# Fitting a nanobody to a Halomonadaceae cation transporter

The surface this nanobody covers is made mostly of β-strands, including the one at the target's N-terminus. It mixes methionine, isoleucine and valine side chains with polar groups and a neighbouring loop. The target is a cation transporter from Halomonadaceae, or possibly one domain of it.

Target: MSMINTIQAHVIGASRYEVEGIKGAKLIIMNEADPTNDNLFGFQTSTMSAPYEMVDRIRELNPRLPGNLELDVEIRASQGKVTMHAIAVREASVSGRSRQADAKPDAASGKTS

Starting nanobody: QVQLVESGGGLVQAGGSLRLSCAASGSISRYAVWGWYRQAPGKQRELVAAINSNGRTLYADSVKGRFTLSRDNAKNTVYLQMNSLKPEDTAVYYCNVLLFNEYWGQGTQVTVSS

Folding the sequences together gives this model.
Amino acid sequence: MSMINTIQAHVIGASRYEVEGIKGAKLIIMNEADPTNDNLFGFQTSTMSAPYEMVDRIRELNPRLPGNLELDVEIRASQGKVTMHAIAVREASVSGRSRQADAKPDAASGKTS
Amino acid sequence: QVQLVESGGGLVQAGGSLRLSCAASGSISRYAVWGWYRQAPGKQRELVAAINSNGRTLYADSVKGRFTLSRDNAKNTVYLQMNSLKPEDTAVYYCNVLLFNEYWGQGTQVTVSS
Repeated sequence: MSMINTIQAHVIGASRYEVEGIKGAKLIIMNEADPTNDNLFGFQTSTMSAPYEMVDRIRELNPRLPGNLELDVEIRASQGKVTMHAIAVREASVSGRSRQADAKPDAASGKTS
Repeated sequence: QVQLVESGGGLVQAGGSLRLSCAASGSISRYAVWGWYRQAPGKQRELVAAINSNGRTLYADSVKGRFTLSRDNAKNTVYLQMNSLKPEDTAVYYCNVLLFNEYWGQGTQVTVSS
């Protein structure tokens, strides 16, 4: 069982590995802490699995990181649980890219945080 | 913190129906995948149904055509309508929300007597 979601995610970076011939990668994603959780403050990180080649795809895309990227995520039902795999990456939709093309890099318009 | 609260479980005769609800306290990302899992005694927890951010659903083969998963985004709630229940549907049913973090409910017992 599988289905695909397209999401936007605030990506810090990506890493890849090869262990005993098994190749893979992880995206490192930043999220704001849940404001209703008294045990957290600030941001937290999560990882999402990806194919080994994802690091090359991101390098070719050459995005500004940390930053928002658009991801296609395959949602798999495997061994009785849902898992998520990032299978594609693109520049985030429209607003940032269009403004970059039309305006000077507005460093003054700070990043969200 | 985000908490998931399941309701609607109980004892029902074979052939009957139940509707499970799972409501979230707190904010849930619009990209999150909501799911129902079940675990029968002596068995591994298994996926029953999942619904993604655009409303597409997945069902385990054993429940297709009998169970329907729906979502009410305004109420931060998902519903599992379970029809034509069988004794083999007896399990603890768990609500799950997944995106970057995973949240689980505490479970609700469904018992289907023959």

Nothing here is measured in a lab: both the structures and the effects of the swaps are computed. Residues are numbered sequentially along each chain, with no antibody numbering scheme. Each round alters the incumbent, the best design so far, and is compared with it. Swaps are always in the binder.

## CDR1, CDR2 and the N-terminal strand

Round 1. What does Y31N do in CDR1?

Result: It is predicted to weaken binding. The tyrosine rests against target I7. Asparagine keeps that contact and adds a backbone hydrogen bond to target N5, which apparently does not make up for the loss of the broad ring.

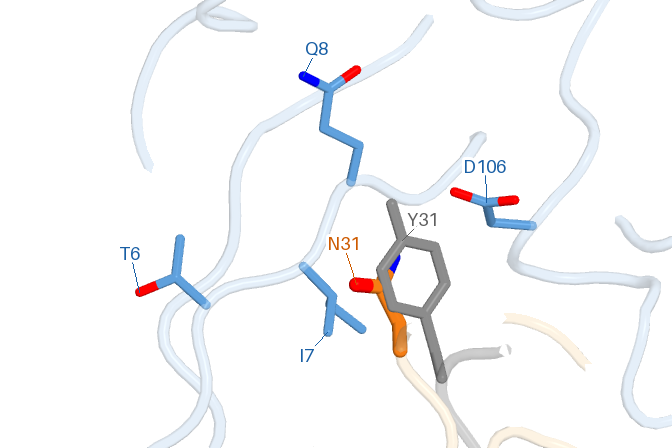
Y31N beside target T6, I7 and Q8, with the old side chain gray, the new one orange and target residues blue. Dashes in these pictures mark polar contacts in a single prediction; the text goes by what most predictions agree on, which may be fewer bonds.

Round 2. How does V33T + L58T fare?

Result: Predicted binding weakens sharply. In the incumbent, V33 in CDR1 meets target I75, and L58 in CDR2 lies across target M1, S2 and M3. The variant has no reliable pose. Both swaps put a hydroxyl into a greasy contact, a plausible cost, but their effects cannot be separated.

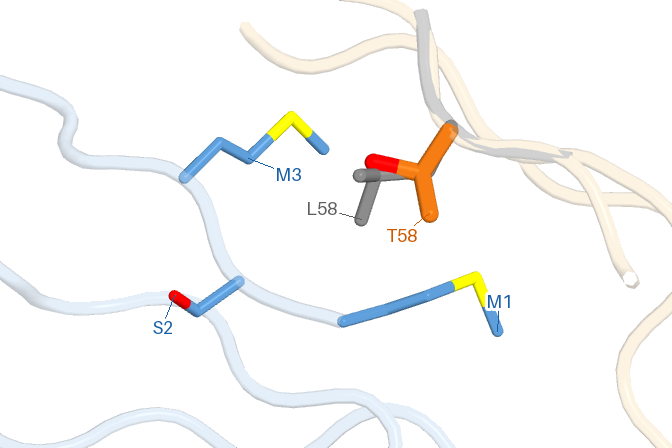
L58T laid onto the earlier pose, near target M1, S2 and M3.

Round 3. What happens with S53R + L58T, both in CDR2?

Result: The pair is predicted to weaken binding. S53 hydrogen-bonds to target N5, whereas the long arginine only grazes N5 and T6. T58 makes no lasting contact where leucine covers the target's first residues. Either loss could be responsible.

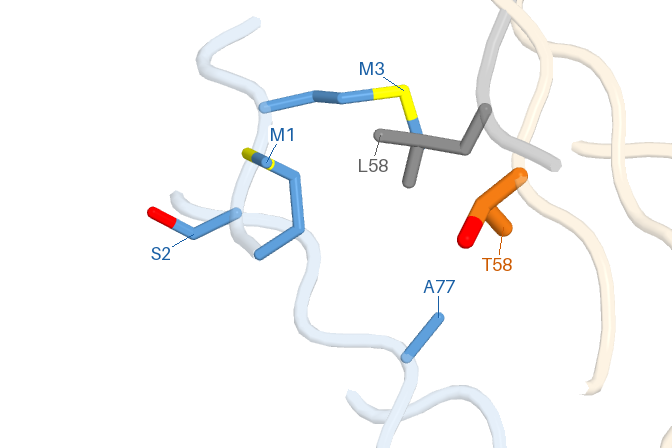
L58T with target M1, S2, M3 and A77.

Round 4. What about N52A, in the same loop?

Result: This swap is predicted to strengthen binding, and it enters the incumbent. Asparagine lies against target M3, while alanine touches both M3 and N5. The pose shifts, and binder N54 now hydrogen-bonds to target N5 and the backbone of I4. The smaller side chain probably lets CDR2 settle against the strand, outweighing the loss of binder Q1's backbone-to-backbone bond with target T36 and binder F100's contact with target I7.

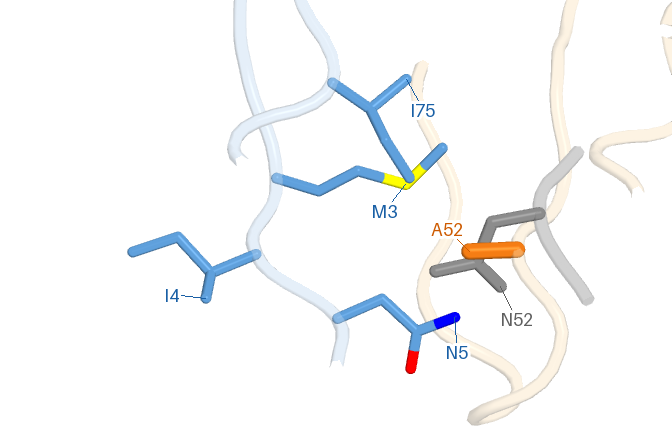
N52A among target M3, I4, N5 and I75.

## The patch around target I7 and M84

Round 5. How does the interface respond to Y31I + L99A?

Result: Binding is predicted to be much weaker. Y31 now contacts target I7 and Q8, but isoleucine keeps only I7. In CDR3, L99 leans on target M84, which alanine scarcely reaches. Both swaps shrink a side chain, so thinner packing is a likely cause.

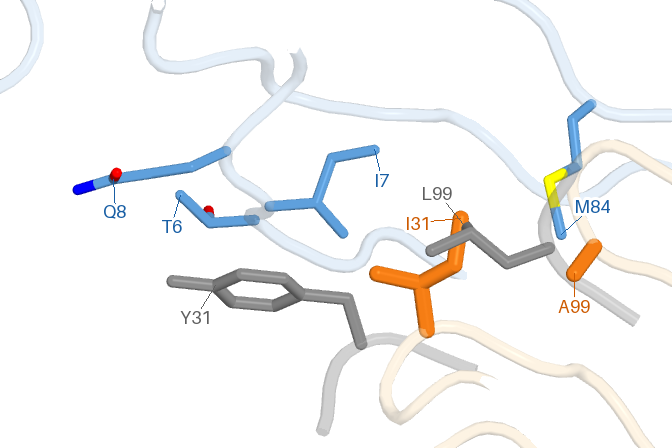
Y31I and L99A with target T6, I7, Q8 and M84.

Round 6. What follows from I51T + L99F?

Result: Predicted binding is essentially unchanged, and the incumbent stays. Position 51 in CDR2 only brushes target M3 with either side chain. F99 reaches target I7 as well as M84. A ring evidently fits here, though any benefit could be masked by I51T.

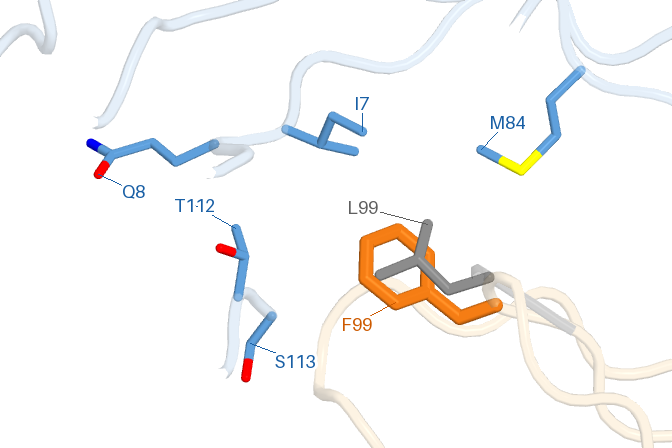
L99F with target I7, Q8 and M84.

## The N-terminal strand and the loop at target D34

Round 7. What is the effect of L58V?

Result: The prediction is weaker binding. Valine still touches target M1 and M3 but loses S2, although binder F100 regains target I7. Since valine is also hydrophobic, leucine's extra reach seems to matter.

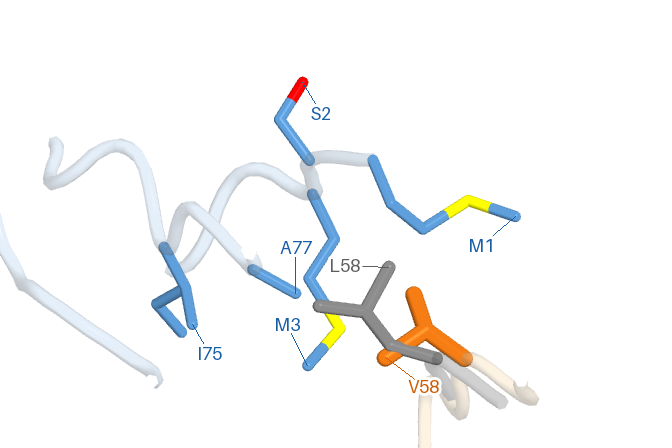
L58V with target M1, S2, M3, I75 and A77.

Round 8. How does L58N + Y103L compare?

Result: It is predicted to weaken binding greatly. N58 keeps target M1 and hydrogen-bonds to the backbone of S2, but gives up M3. Position 103 in CDR3 has no steady target contact before or after. The pose shifts, and binder Y37 and N54 lose their bonds to the backbones of target V82 and I4, respectively. Uncovering M3 may hurt, but Y103L could contribute too.

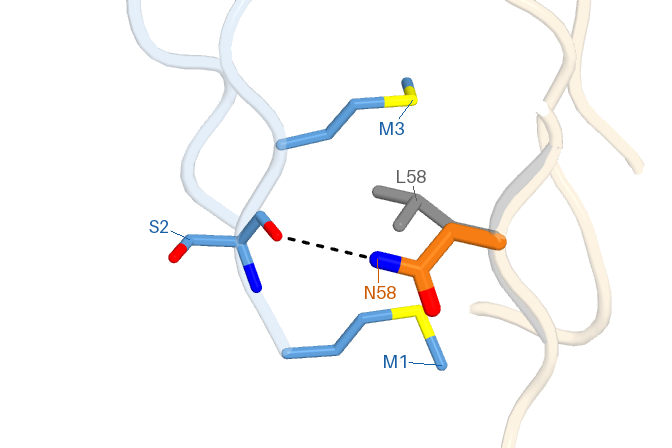
L58N near target M1, S2 and M3, with the old binder laid onto the new pose.

Round 9. What does Y31N do now that A52 is present?

Result: Predicted binding falls steeply. Tyrosine contacts target I7 and Q8, while asparagine retains only I7, without the backbone bond seen in round 1. The ring may have more to lose in this pose.

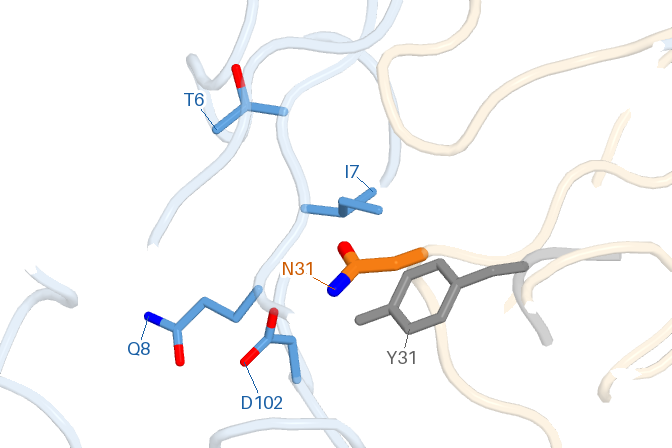
Y31N with target T6, I7 and Q8.

Round 10. What comes of S53R + L99N?

Result: The pair is predicted to weaken binding severely, and no dependable pose emerges. It replaces the serine that bonds to target N5 with a bulky, charged residue, and the leucine on target M84 with a polar one. Either could be a poor match.

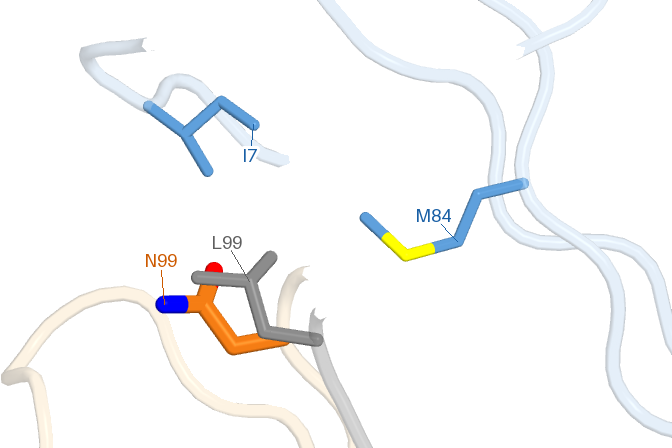
L99N with target I7 and M84.

Round 11. What does Y103P do at the end of CDR3?

Result: Much weaker binding is predicted, with no trustworthy pose. Y103 has no steady hold on the target in the incumbent, so lost contacts do not explain this. Proline restricts the backbone and lacks an amide hydrogen, and it may distort the base of the loop.

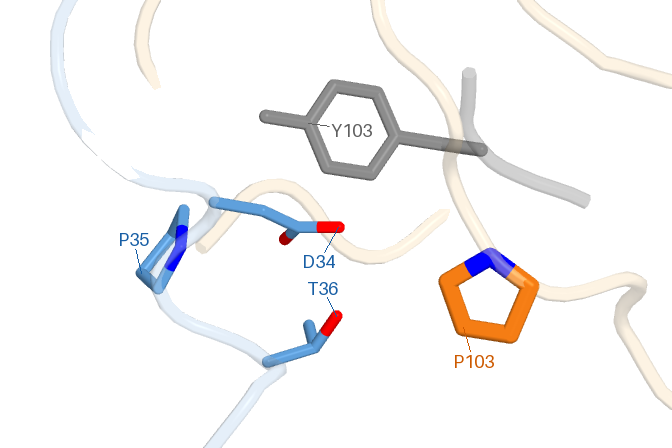
Y103P laid onto the earlier pose, near target D34, P35 and T36.

Round 12. How does L58Y fare?

Result: It is predicted to weaken binding. Tyrosine touches target M1 and A77, leaving S2 and M3. The pose shifts, and binder N54 stops packing against target N5, though binder N101 gains a hydrogen bond to target S46. Together with round 7, this suggests that leucine's particular shape suits the site.

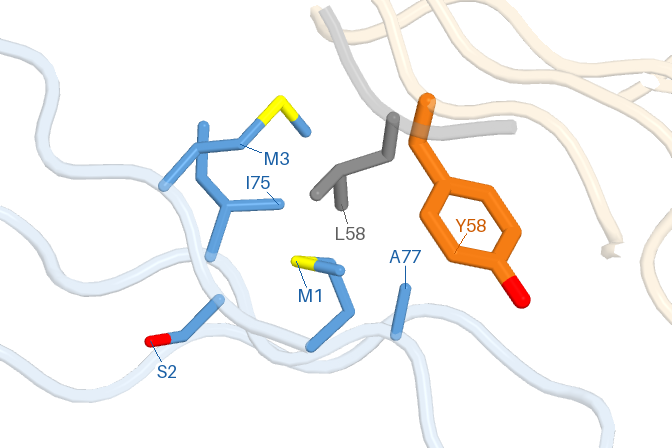
L58Y with target M1, S2, M3, I75 and A77.

Round 13. What about S53T, which adds a methyl group?

Result: Binding is predicted to weaken. Threonine preserves the hydrogen bond to target N5, but neighbouring binder N54 no longer packs against that residue. The branch may crowd a close fit between loop and strand.

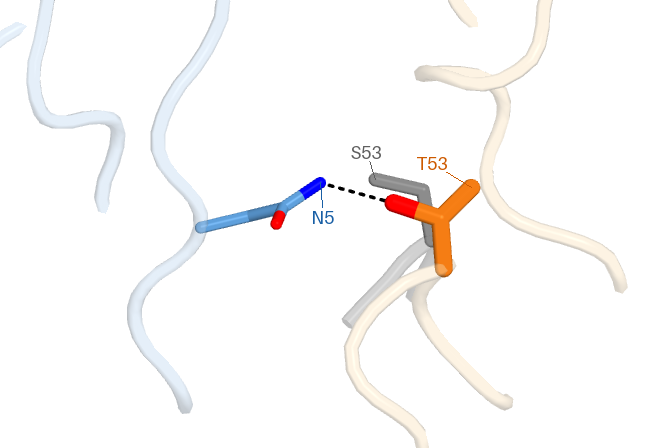
S53T beside target N5.

## The strands beneath CDR3 and their neighbours

Round 14. What happens with Y31N + L99Y?

Result: Together they are predicted to strengthen binding, and both join the incumbent. Binder N31 keeps target I7 and trades packing on Q8 for a hydrogen bond to its backbone. Y99 spans target I7 and M84, where leucine meets only M84. As the pose shifts, binder Y103 bonds to target D34 and binder N54 gains a backbone bond to target N5, while framework Y37 and L47 lose their hold on target V82.

Y31N alone is very costly in this same background (round 9), so L99Y makes the difference, perhaps by supplying a ring near target I7 as the other is removed. L99Y is not tested alone.

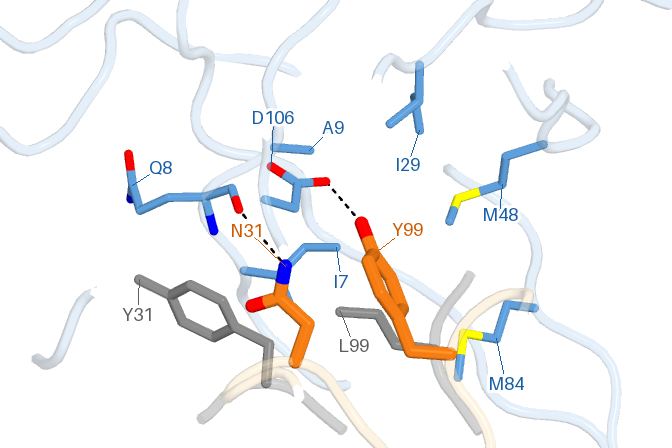
L99Y and Y31N with target I7, Q8, A9 and M84.

Round 15. What is the effect of N31D + F100Y?

Result: A large drop in binding is predicted. Both positions keep their partners: target I7 and Q8 for position 31, and target I29, S46 and M48 for position 100. However, the pose shifts and binder Y99 comes off target I7 and M84. The new charge, or the hydroxyl near hydrophobic residues, may be what unsettles it.

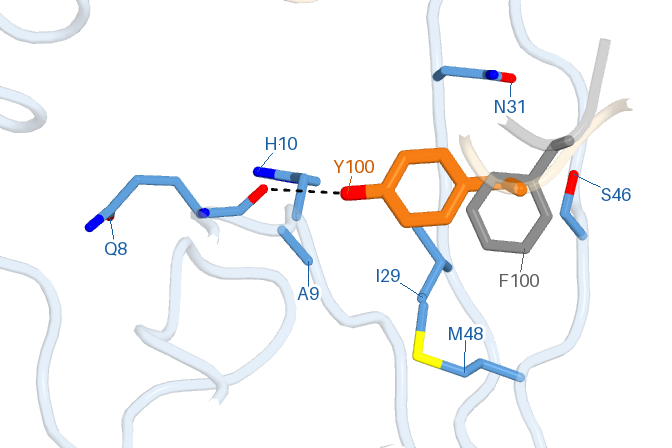
F100Y with target A9, I29, N31, S46 and M48.

Round 16. How does N31K + Y103K do?

Result: These swaps are predicted to weaken binding markedly, leaving no credible pose. They remove the asparagine that bonds to target Q8's backbone and the tyrosine that now lies against and bonds to target D34. Lysine might seem a natural partner for that aspartate, but this pairing shows no benefit, and neither swap can be singled out.

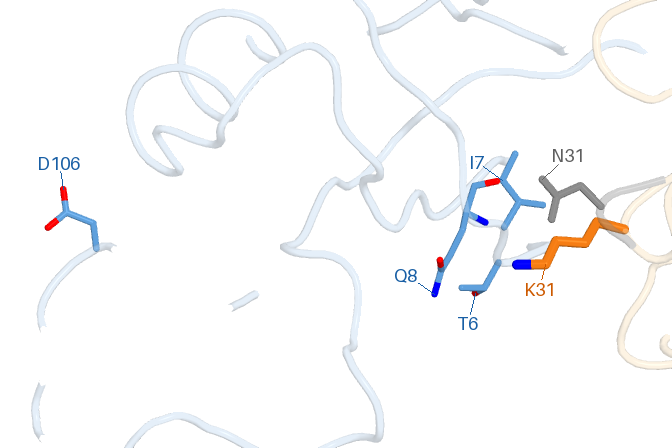
N31K with target T6, I7 and Q8.

Round 17. What does R56N + L98K do?

Result: The pair is predicted to strengthen binding and becomes the incumbent. In CDR2, N56 keeps arginine's contact with target M3 and adds a hydrogen bond to the backbone of I4. In CDR3, leucine's packing against target V82 gives way to a lysine hydrogen bond with that residue's backbone. Binder V33 moves from target M84 to V82, and binder F100 picks up target T47, while binder N54 loses its backbone bond to target N5. Pairing polar side chains with available backbone groups may explain the gain, but neither swap is isolated.

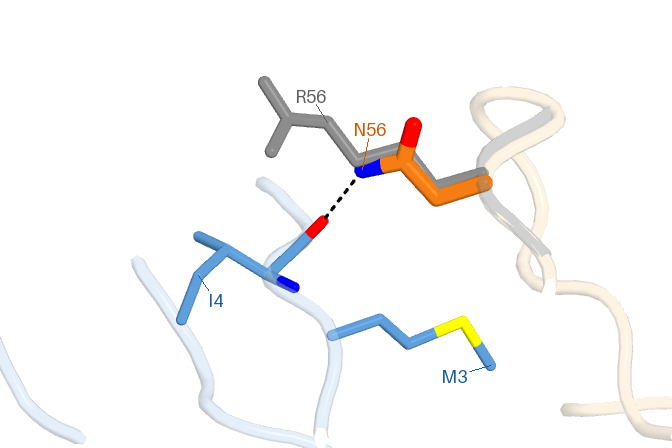
R56N with target M3 and I4.

## The whole interface

The best design carries Y31N + N52A + R56N + L98K + L99Y. It is predicted to bind far more strongly than the start, and its interface is modelled with confidence.

Final nanobody: QVQLVESGGGLVQAGGSLRLSCAASGSISRNAVWGWYRQAPGKQRELVAAIASNGNTLYADSVKGRFTLSRDNAKNTVYLQMNSLKPEDTAVYYCNVKYFNEYWGQGTQVTVSS

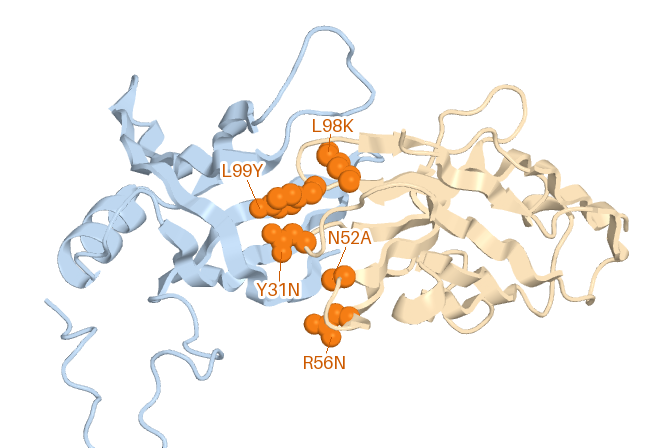
The final complex, with the target pale blue, the binder pale orange and the side chains that differ from the start as orange spheres.

Along the target's N-terminal strand, the predictions favor a compact CDR2: alanine at 52, serine at 53 facing target N5, asparagines at 54 and 56 bonding to the backbone of target I4, and leucine at 58 over target M1 to M3.

On the hydrophobic strands, they favor a design with V33 against target I75 and V82, Y99 across target I7 and M84, and F100 on target I29 and M48. Polar partners complete the fit: binder N31 and K98 bond to the backbones of target Q8 and V82, while binder N101 and Y103 meet target E32 and D34. The support for N56 and K98 applies to them as a pair.

The predictions argue against replacing L58, enlarging S53, putting proline at 103, or using asparagine at 31 while 99 is still leucine. Small or amide side chains at 99, charges at 31 and added hydroxyls at 33 or 100 also look unpromising, though each is seen only alongside another swap.